The target was a pyrrolo-quinoline quinone repeat domain-containing protein from Reticulibacter mediterranei. Its binding site combined strands and loops, with hydrophobic patches beside charged side chains.

Target sequence: MLLVEKHLYVAAGSVYALDKETGRQLWQRQIPLVTVLFTQEQIATSLFWKEGRLYVETDAQRLLRLDPQTGTILWEYAEAEAEISPAFSERGDVIYVLTRQQIGTSAYEVTALSAEKRRLLWQQRFVLPAQWDHMQAPTVQEELLLVPLGEVVMVLRTTDGHRLAT

Starting nanobody: QVQLVESGGGLVQAGGSLRLSCAASGYTSSILAMGWFRQAPGKEREGVAAMSLLGGSTLYADSVKGRFTISRDKGKNTVYLQMDSLKPEDTATYYCAAEVSELLQLATIQWGQGTQVTVSS

Folding the sequences together gives this model.
């Protein structure tokens, strides 16, 4: 649940926007499980608000950006055969996606995306020891991206993903 | 450009089984989901079964639940539809479909050419 300006945003299967003073529903956005194949819905699980940008994470390992005024889906991000977990720059104009591949030889990737330019900024790949295979949500602290891996935290520079510490 | 090739259709008696295959080729890293639709003559195309390639979630039309099973080969973009306890009402052209997404864009659908399934009484 997000309370921002005059809106209340709620994830309850769909994403809802309500007028925070009256509780009146402003819009509802159902998120298709297969956005063009079936009319089933994904469940919105997490909401993020970053300086006028509304992001939604779903139970189907997708990250979406919605227009906060209309609920229109502006774009989506997913990787086949993978679990994802996002972190956002302070303004939310850069998205850092931690990806764990479920199939293949790679353990982890971190991808930086420009939300407005809709482009990959950088990507770094890490083959990690099995005892660090414990994916948790990353966080951004100023110029650092903190990636928890169970008993250790991997630290990356936000500008290029260079590994500074473990 | 993703390309989809179906196989496995044919003629079968009621109560029988068939297994359809759909193989994807081309730029397959952009495939987020695959599924099956069907269309009988004079009817609208309807969804039959779909599978997310992101989390493995599956969906079935009510008319086929318990009789049809969608599955995939791990590491390949090949999806199967196992059709058991077939009925004459299942007679249709079956189409494979794939949800395809470019980076940070809306998804589009790619369709296969279709394969005929005929269930005789």
């Amino acid at each position: 649940m997000l309370l921002v300006e005059k809106h209340l945003y709620v994830a309850a299967g769909s994403v809802y926007a309500l007028d925070k003073e009256t509780g009146r529903q402003l819009w509802q956005r159902q998120i298709p499980l297969v956005t063009v194949l079936f009319t089933q819905e994904q469940i919105a699980t997490s909401l993020f608000w970053k300086e006028g940008r509304l992001y939604v994470e779903t139970d189907a390992q997708r990250l979406l950006r919605l227009d906060p005024q209309t609920g229109t889906i502006l774009w989506e991000y997913a990787e086949a055969e993978a679990e994802i977990s996002p972190a956002f720059s302070e303004r939310g104009d850069v998205i850092y996606v931690l990806t764990r591949q479920q199939i293949g030889t790679s353990a982890y990737e971190v991808t930086a995306l420009s939300a407005e330019k809709r482009r990959l900024l950088w990507q770094q790949r890490f083959v990690l020891p099995a005892q660090w295979d414990h994916m948790q949500a990353p966080t951004v602290q100023e110029e650092l991206l903190l990636v928890p891996l169970g008993e250790v935290v991997m630290v990356l520079r936000t500008t290029d993903g260079h590994r500074l510490a473990t | 450009q993703v390309q989809l090739v179906e196989s496995g259709g044919g003629l079968v008696q009621a109560g029988g089984s068939l297994r359809l295959s759909c193989a994807a080729s081309g730029y397959t890293s952009s495939i987020l989901a695959m599924g099956w639709f069907r269309q009988a003559p004079g009817k609208e195309r309807e969804g039959v079964a779909a599978m997310s390639l992101l989390g493995g979630s599956t969906l079935y039309a009510d008319s086929v639940k318990g009789r049809f099973t969608i599955s995939r080969d791990k590491g390949k973009n090949t999806v199967y539809l196992q059709m058991d306890s077939l009925k004459p009402e299942d007679t249709a052209t079956y189409y494979c479909a794939a949800e395809v997404s470019e980076l940070l864009q809306l998804a589009t659908i790619q369709w296969g050419q279709g394969t005929q399934v005929t269930v005789s009484s």

Numbering runs sequentially along each chain, not by an antibody scheme. Every structure and every shift in binding was computed, and none was checked by experiment. Each variant was built on, and compared with, the best design so far, called the parent.

## Variant 1

Introduced together, G35E and L53F were a predicted improvement for binding. In CDR1, glycine had made no steady contact, whereas Glu35 rested against target Thr35. In CDR2, Phe53 kept leucine's backbone hydrogen bond to target Glu81. The added packing may have helped, though neither substitution was tested alone. Both were carried forward.

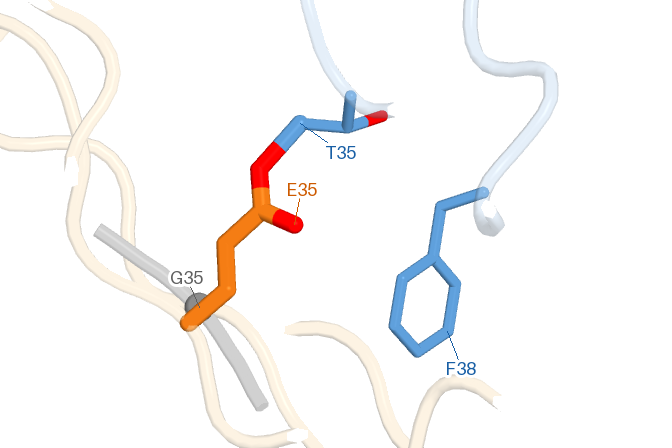
G35E beside target Thr35 and Phe38, with the old side chain in gray, the new in orange and target residues in blue. Dashes in these pictures mark polar contacts in a single prediction; the description keeps to bonds found in a majority of the models.

## Variant 2

When S29D, E35D and F53Y were introduced, modelled binding weakened. In the parent, Ser29 had grazed target Ala80, Glu35 had met target Thr35, and Phe53 had bonded to target Glu81. The variant could not be placed reliably, so the cause remained unclear. The parent stayed.

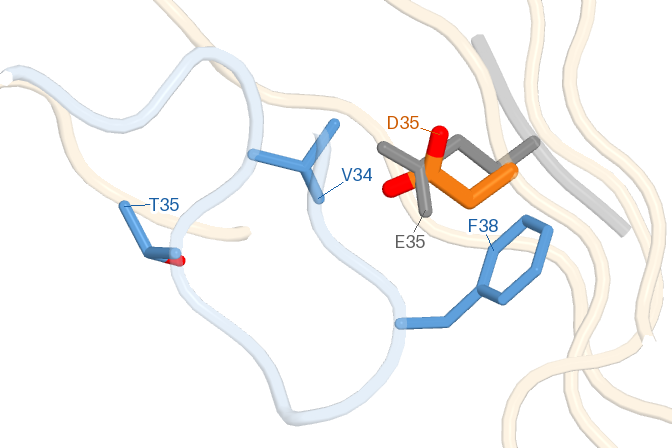
E35D near target Val34, Thr35 and Phe38.

## Variant 3

With L59H, L104V and A107Y, the binder's predicted hold loosened greatly. Leu59 had covered target Phe38 and Gln40. In CDR3, Leu104 had nestled among target Trp75, Tyr77, Leu113 and Arg118, while Ala107's backbone bonded to target Glu76. No trustworthy pose emerged; disturbing two packed leucines was a plausible cause. The set was dropped.

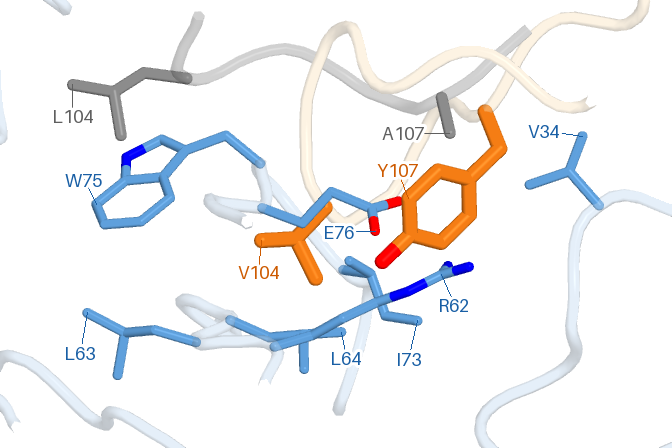
L104V and A107Y laid onto the parent's pose, near target Arg62, Trp75 and Glu76.

## Variant 4

Next came A107R, and binding rose sharply, per the model. Alanine had offered target Glu76 a backbone hydrogen bond; arginine lay against it and formed a salt bridge. That pairing apparently outweighed repulsion from nearby target Arg62. The binder also gained packing on target Leu33, Val34 and Val36, although its Glu35 left target Thr35. This became the parent.

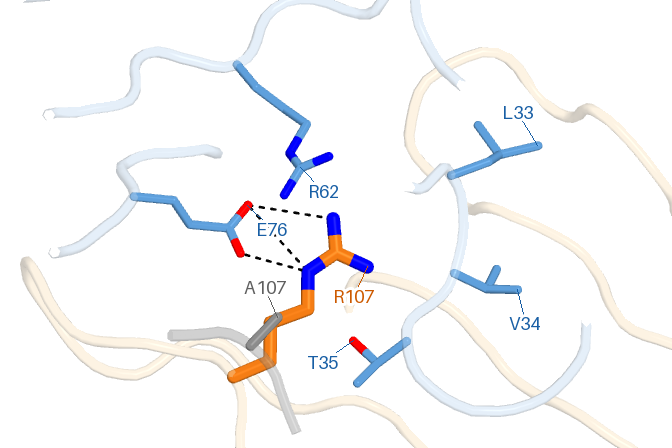
A107R with target Arg62, Glu76 and Leu33 to Thr35.

## Variant 5

Once S57L, L103S and R107I were made, predicted recognition deteriorated badly. Ser57 had only brushed target Leu33, but Leu103 had packed against target Tyr77, Leu113, Arg119 and Leu120. The new pose was uncertain. Serine offers little hydrophobic surface and isoleucine cannot form Arg107's salt bridge, so either could have contributed. None was kept.

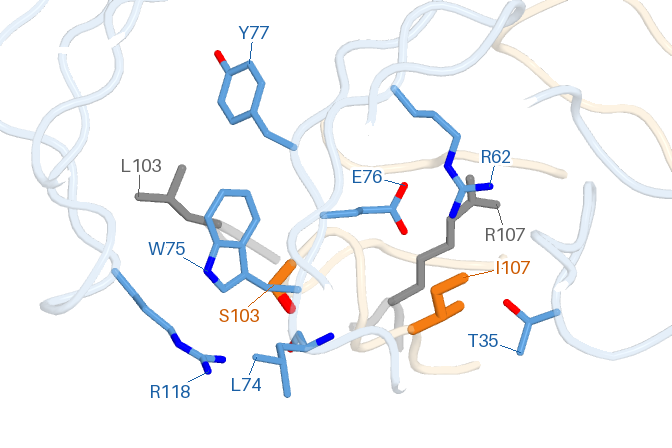
R107I and L103S laid onto the parent's pose, near target Glu76, Tyr77 and Arg118.

## Variant 6

Think of S29I, S30N and E102Q as a predicted upgrade to binding. In CDR1, Ser30 had hydrogen-bonded to the backbone of target Ala80; Asn30's amide reached that of Ala78 too. Position 29 still lacked steady contact, and Gln102 remained at the fringe of target Glu76, now without a like charge. Binder Leu54 also gained a backbone bond to target Gln61. The credit could not be divided, and all three entered the parent.

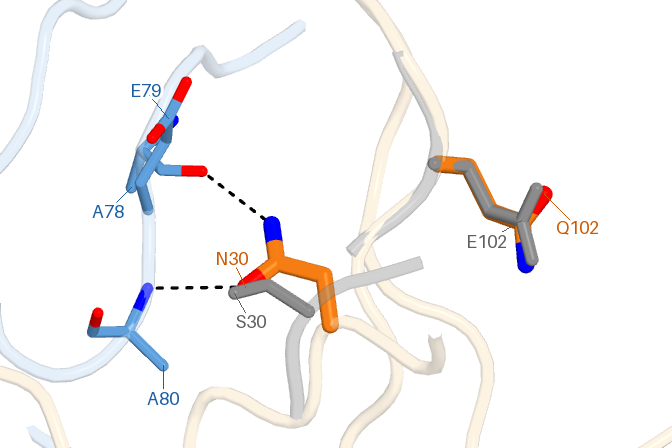
S30N and E102Q with target Ala78, Glu79 and Ala80.

## Variant 7

The reversions N30S, F53L and R107A were a large setback for computed binding. Ser30 here managed both of asparagine's hydrogen bonds, but Leu53 lost the backbone bond to target Glu81, and Ala107 scarcely reached target Glu76. Given variant 4, the missing salt bridge probably mattered. The parent was retained.

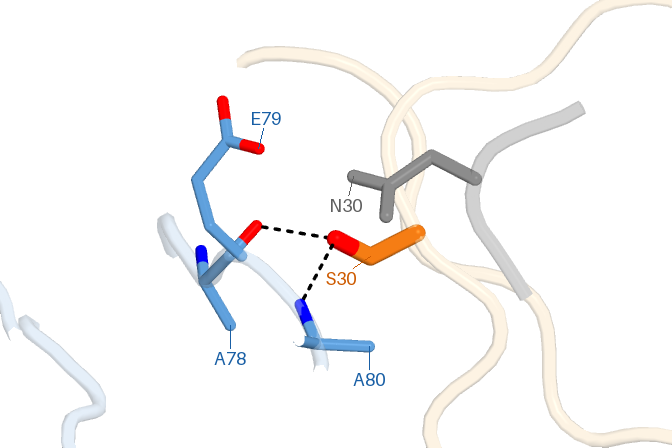
N30S beside target Ala78, Glu79 and Ala80.

## Variant 8

When L54F was introduced, predicted binding weakened. This CDR2 leucine had packed against target Gln61, Arg62 and Ala78, with its backbone bonded to Gln61. Phenylalanine spread onto target Ala60, Glu79 and Ala80 but lost Gln61, suggesting that wider coverage did not repay the hydrogen bond. Leucine stayed.

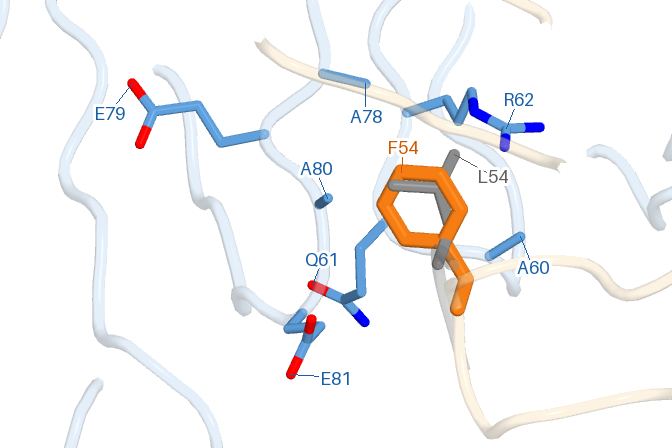
L54F among target Ala60 to Arg62 and Ala78 to Glu81.

## Variant 9

With L106I and R107T, the modelled hold loosened markedly. Ile106 touched target Ile73 as leucine had. Short, neutral Thr107, however, hardly reached target Glu76, making the lost salt bridge the likelier cause. A new bridge from binder Glu99 to target Arg62 evidently did not compensate, and the pair was discarded.

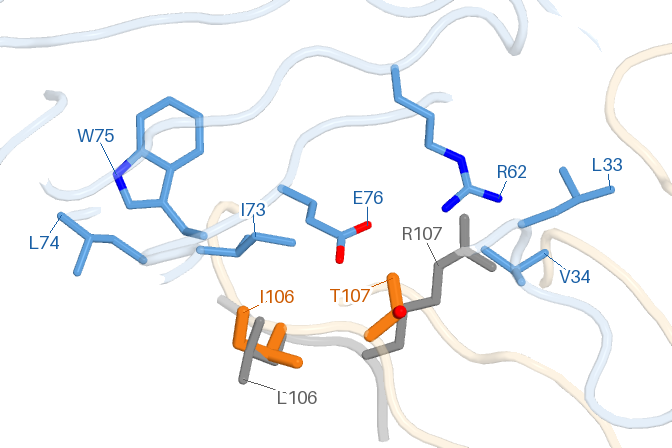
R107T and L106I near target Arg62, Ile73 and Glu76.

## Variant 10

S52R and L103Y were tried; binding dropped steeply, per the model. Ser52 had fitted against target Leu33, which the longer arginine only skimmed. Tyr103 kept target Tyr77 and hydrogen-bonded to Glu79, but gave up leucine's packing on Arg119 and Leu120. CDR2's bonds to target Gln61 and Glu81 also vanished, perhaps because extra bulk shifted the binder. Neither was kept.

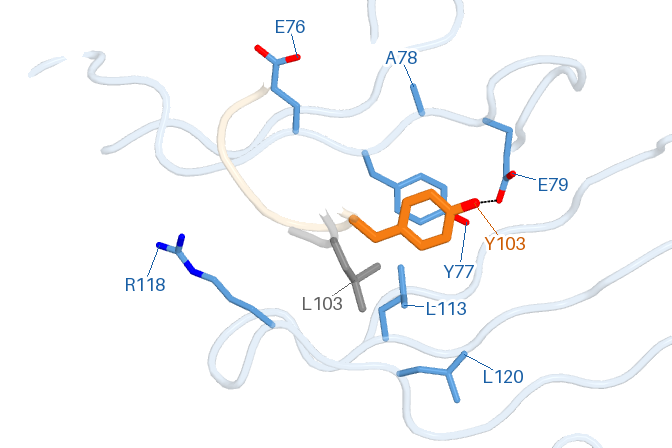
L103Y near target Tyr77, Glu79 and Leu120.

## Variant 11

After E99V and L104R, predicted recognition deteriorated severely. CDR3's Glu99 had hydrogen-bonded to both the backbone and side chain of target Thr35, which valine's side chain cannot do. Arg104 would bring positive charge into a largely hydrophobic patch beside target Arg118. Without a dependable pose, these remained conjectures. The parent stood.

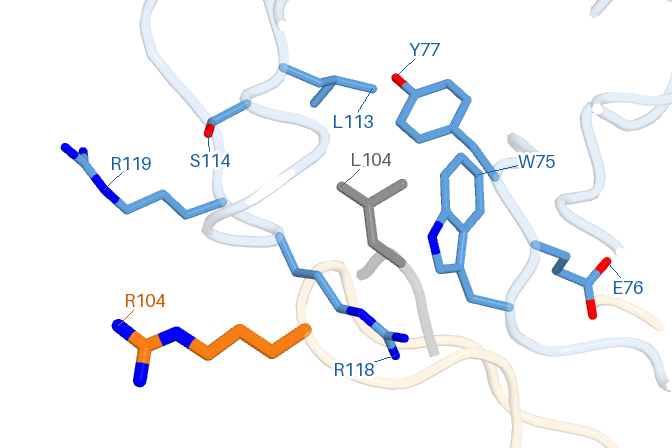
L104R laid onto the parent's pose, near target Trp75, Tyr77, Leu113 and Arg118.

## Variant 12

I109V amounted to a neutral substitution for predicted binding. This CDR3 isoleucine had touched target Thr35 and Val36; valine, one carbon smaller, kept only Val36. The Thr35 contact therefore seemed dispensable here, but with no clear gain, isoleucine remained.

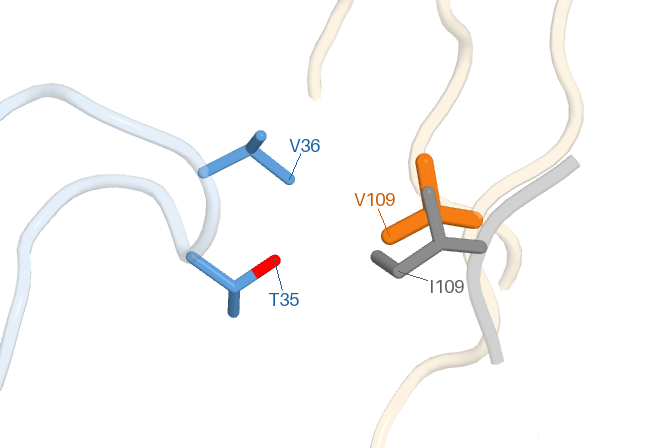
I109V beside target Thr35 and Val36.

## Variant 13

Together, E99Y and L104F were a major predicted setback. Tyr99 traded glutamate's hydrogen bonds to target Thr35 for one to the Val36 backbone. Phe104 still met target Trp75 and Leu113, but lost Tyr77 and the backbone pairing with Glu76, bonding to Arg118 instead. The rings may have been too bulky to preserve the original fit. Both were dropped.

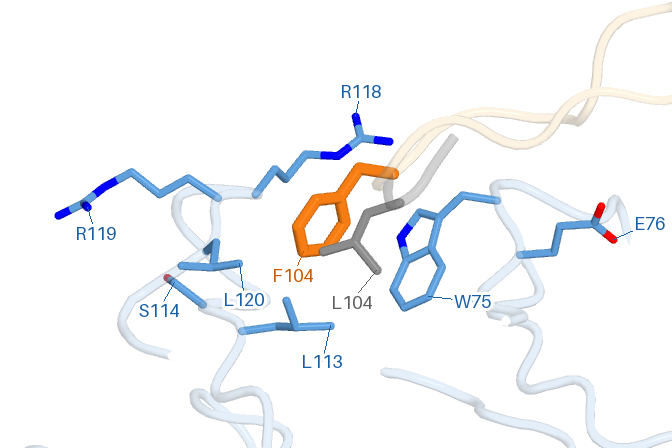
L104F among target Trp75, Glu76, Leu113 and Arg118.

## Variant 14

When G55D, E99T and Q105G were introduced, computed binding weakened considerably. Position 55 stayed peripheral, brushing target Ala60 instead of Gln61, and Gly105 preserved glutamine's backbone bond to target Glu76. The shorter Thr99 bonded to the backbone of target Val34 but lost Thr35. That loss, or glycine's added flexibility, may have been costly. The parent remained.

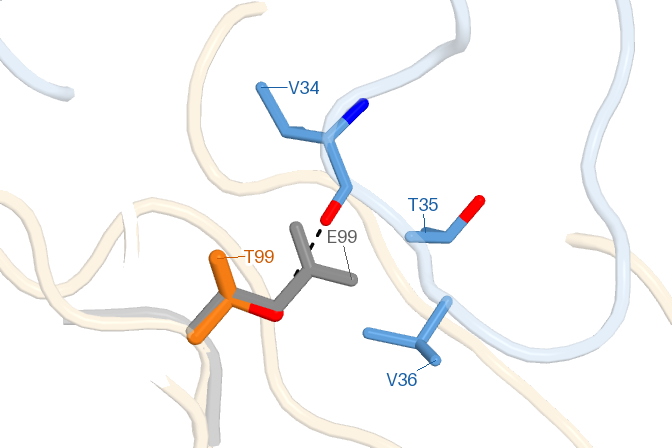
E99T beside target Val34, Thr35 and Val36.

## Variant 15

With L32R, the predicted hold became much looser. This CDR1 leucine had lain across target Ala78, Glu79 and Ala80. Arginine kept packing only on Ala78 and hydrogen-bonded to the backbones of target Ala60 and Glu79, while binder Phe53 lost its bond to target Glu81. The spot appeared to suit compact hydrophobic packing, and leucine stayed.

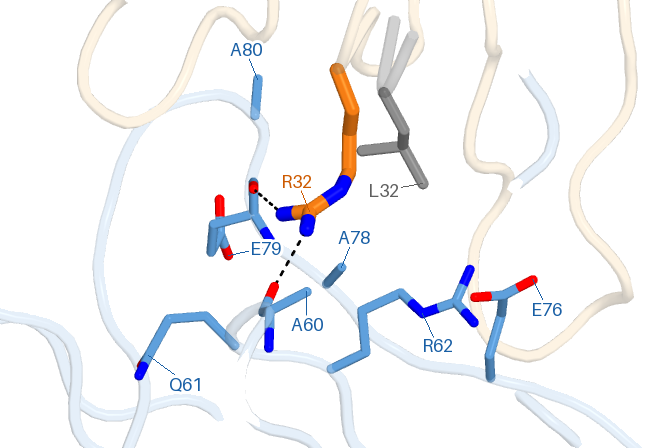
L32R among target Ala60, Arg62 and Ala78 to Ala80.

## Variant 16

L54Y, L103W and R107H were tried; binding fell heavily, per the model. Tyr54 left target Arg62 and Ala78 for Glu81 through Glu83 and Gln102. Trp103, like tyrosine earlier, bonded to target Glu79 but abandoned Arg119 and Leu120. His107 hydrogen-bonded to target Thr35 and Glu76 without a salt bridge. The new contacts seemingly could not replace the old, and the set was discarded.

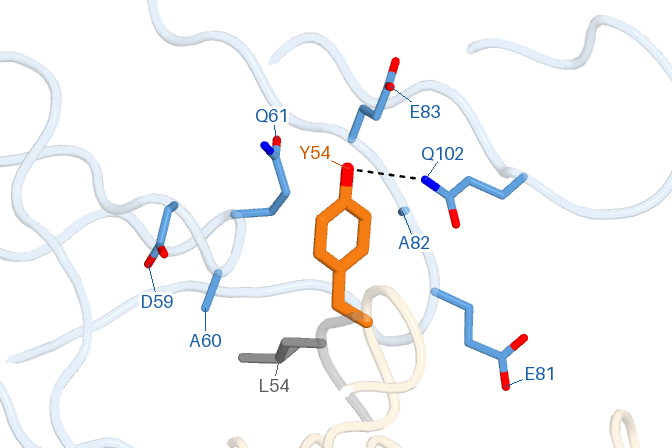
L54Y near target Ala60, Gln61, Glu81 to Glu83 and Gln102.

## What the target wants

The best design was variant 6, carrying S29I, S30N, G35E, L53F, E102Q and A107R. It had a confidently modelled interface and was predicted to bind far better than the starting nanobody.

Final sequence: QVQLVESGGGLVQAGGSLRLSCAASGYTINILAMEWFRQAPGKEREGVAAMSFLGGSTLYADSVKGRFTISRDKGKNTVYLQMDSLKPEDTATYYCAAEVSQLLQLRTIQWGQGTQVTVSS

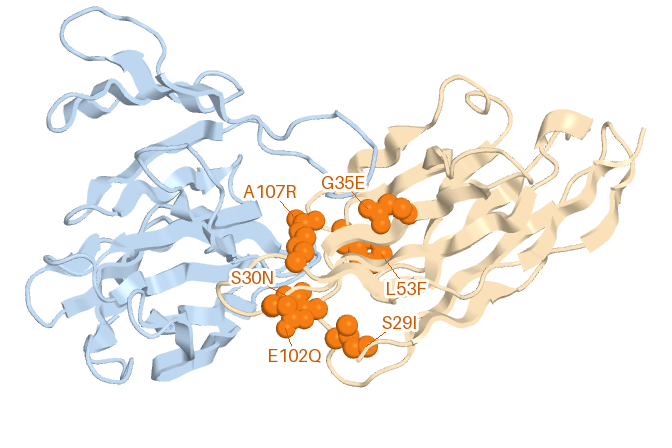
The final complex, with the target pale blue, the binder pale orange and side chains differing from the start as orange spheres.

Above all, the predictions favored arginine at binder position 107, paired with target Glu76. They also favored leucine at 32 and 54, around target Ala78, where arginine and phenylalanine respectively did worse.

Evidence from combined substitutions was less direct. It supported leucines at 103 and 104 against the strand surface around target Trp75, Tyr77 and Leu120, glutamate at 99 bonding to target Thr35, and a small hydrogen-bonding residue at 30. Backbone bonds to target Gln61, Glu76 and Glu81, and binder Phe37, Ala50 and Leu59 against the loop around target Phe38, completed the interface. Position 109 accepted isoleucine or valine.

The predictions argued against giving up the salt bridge at 107, swapping the fitted leucines for aromatic or charged residues, and gaining new contacts at the expense of established backbone bonds.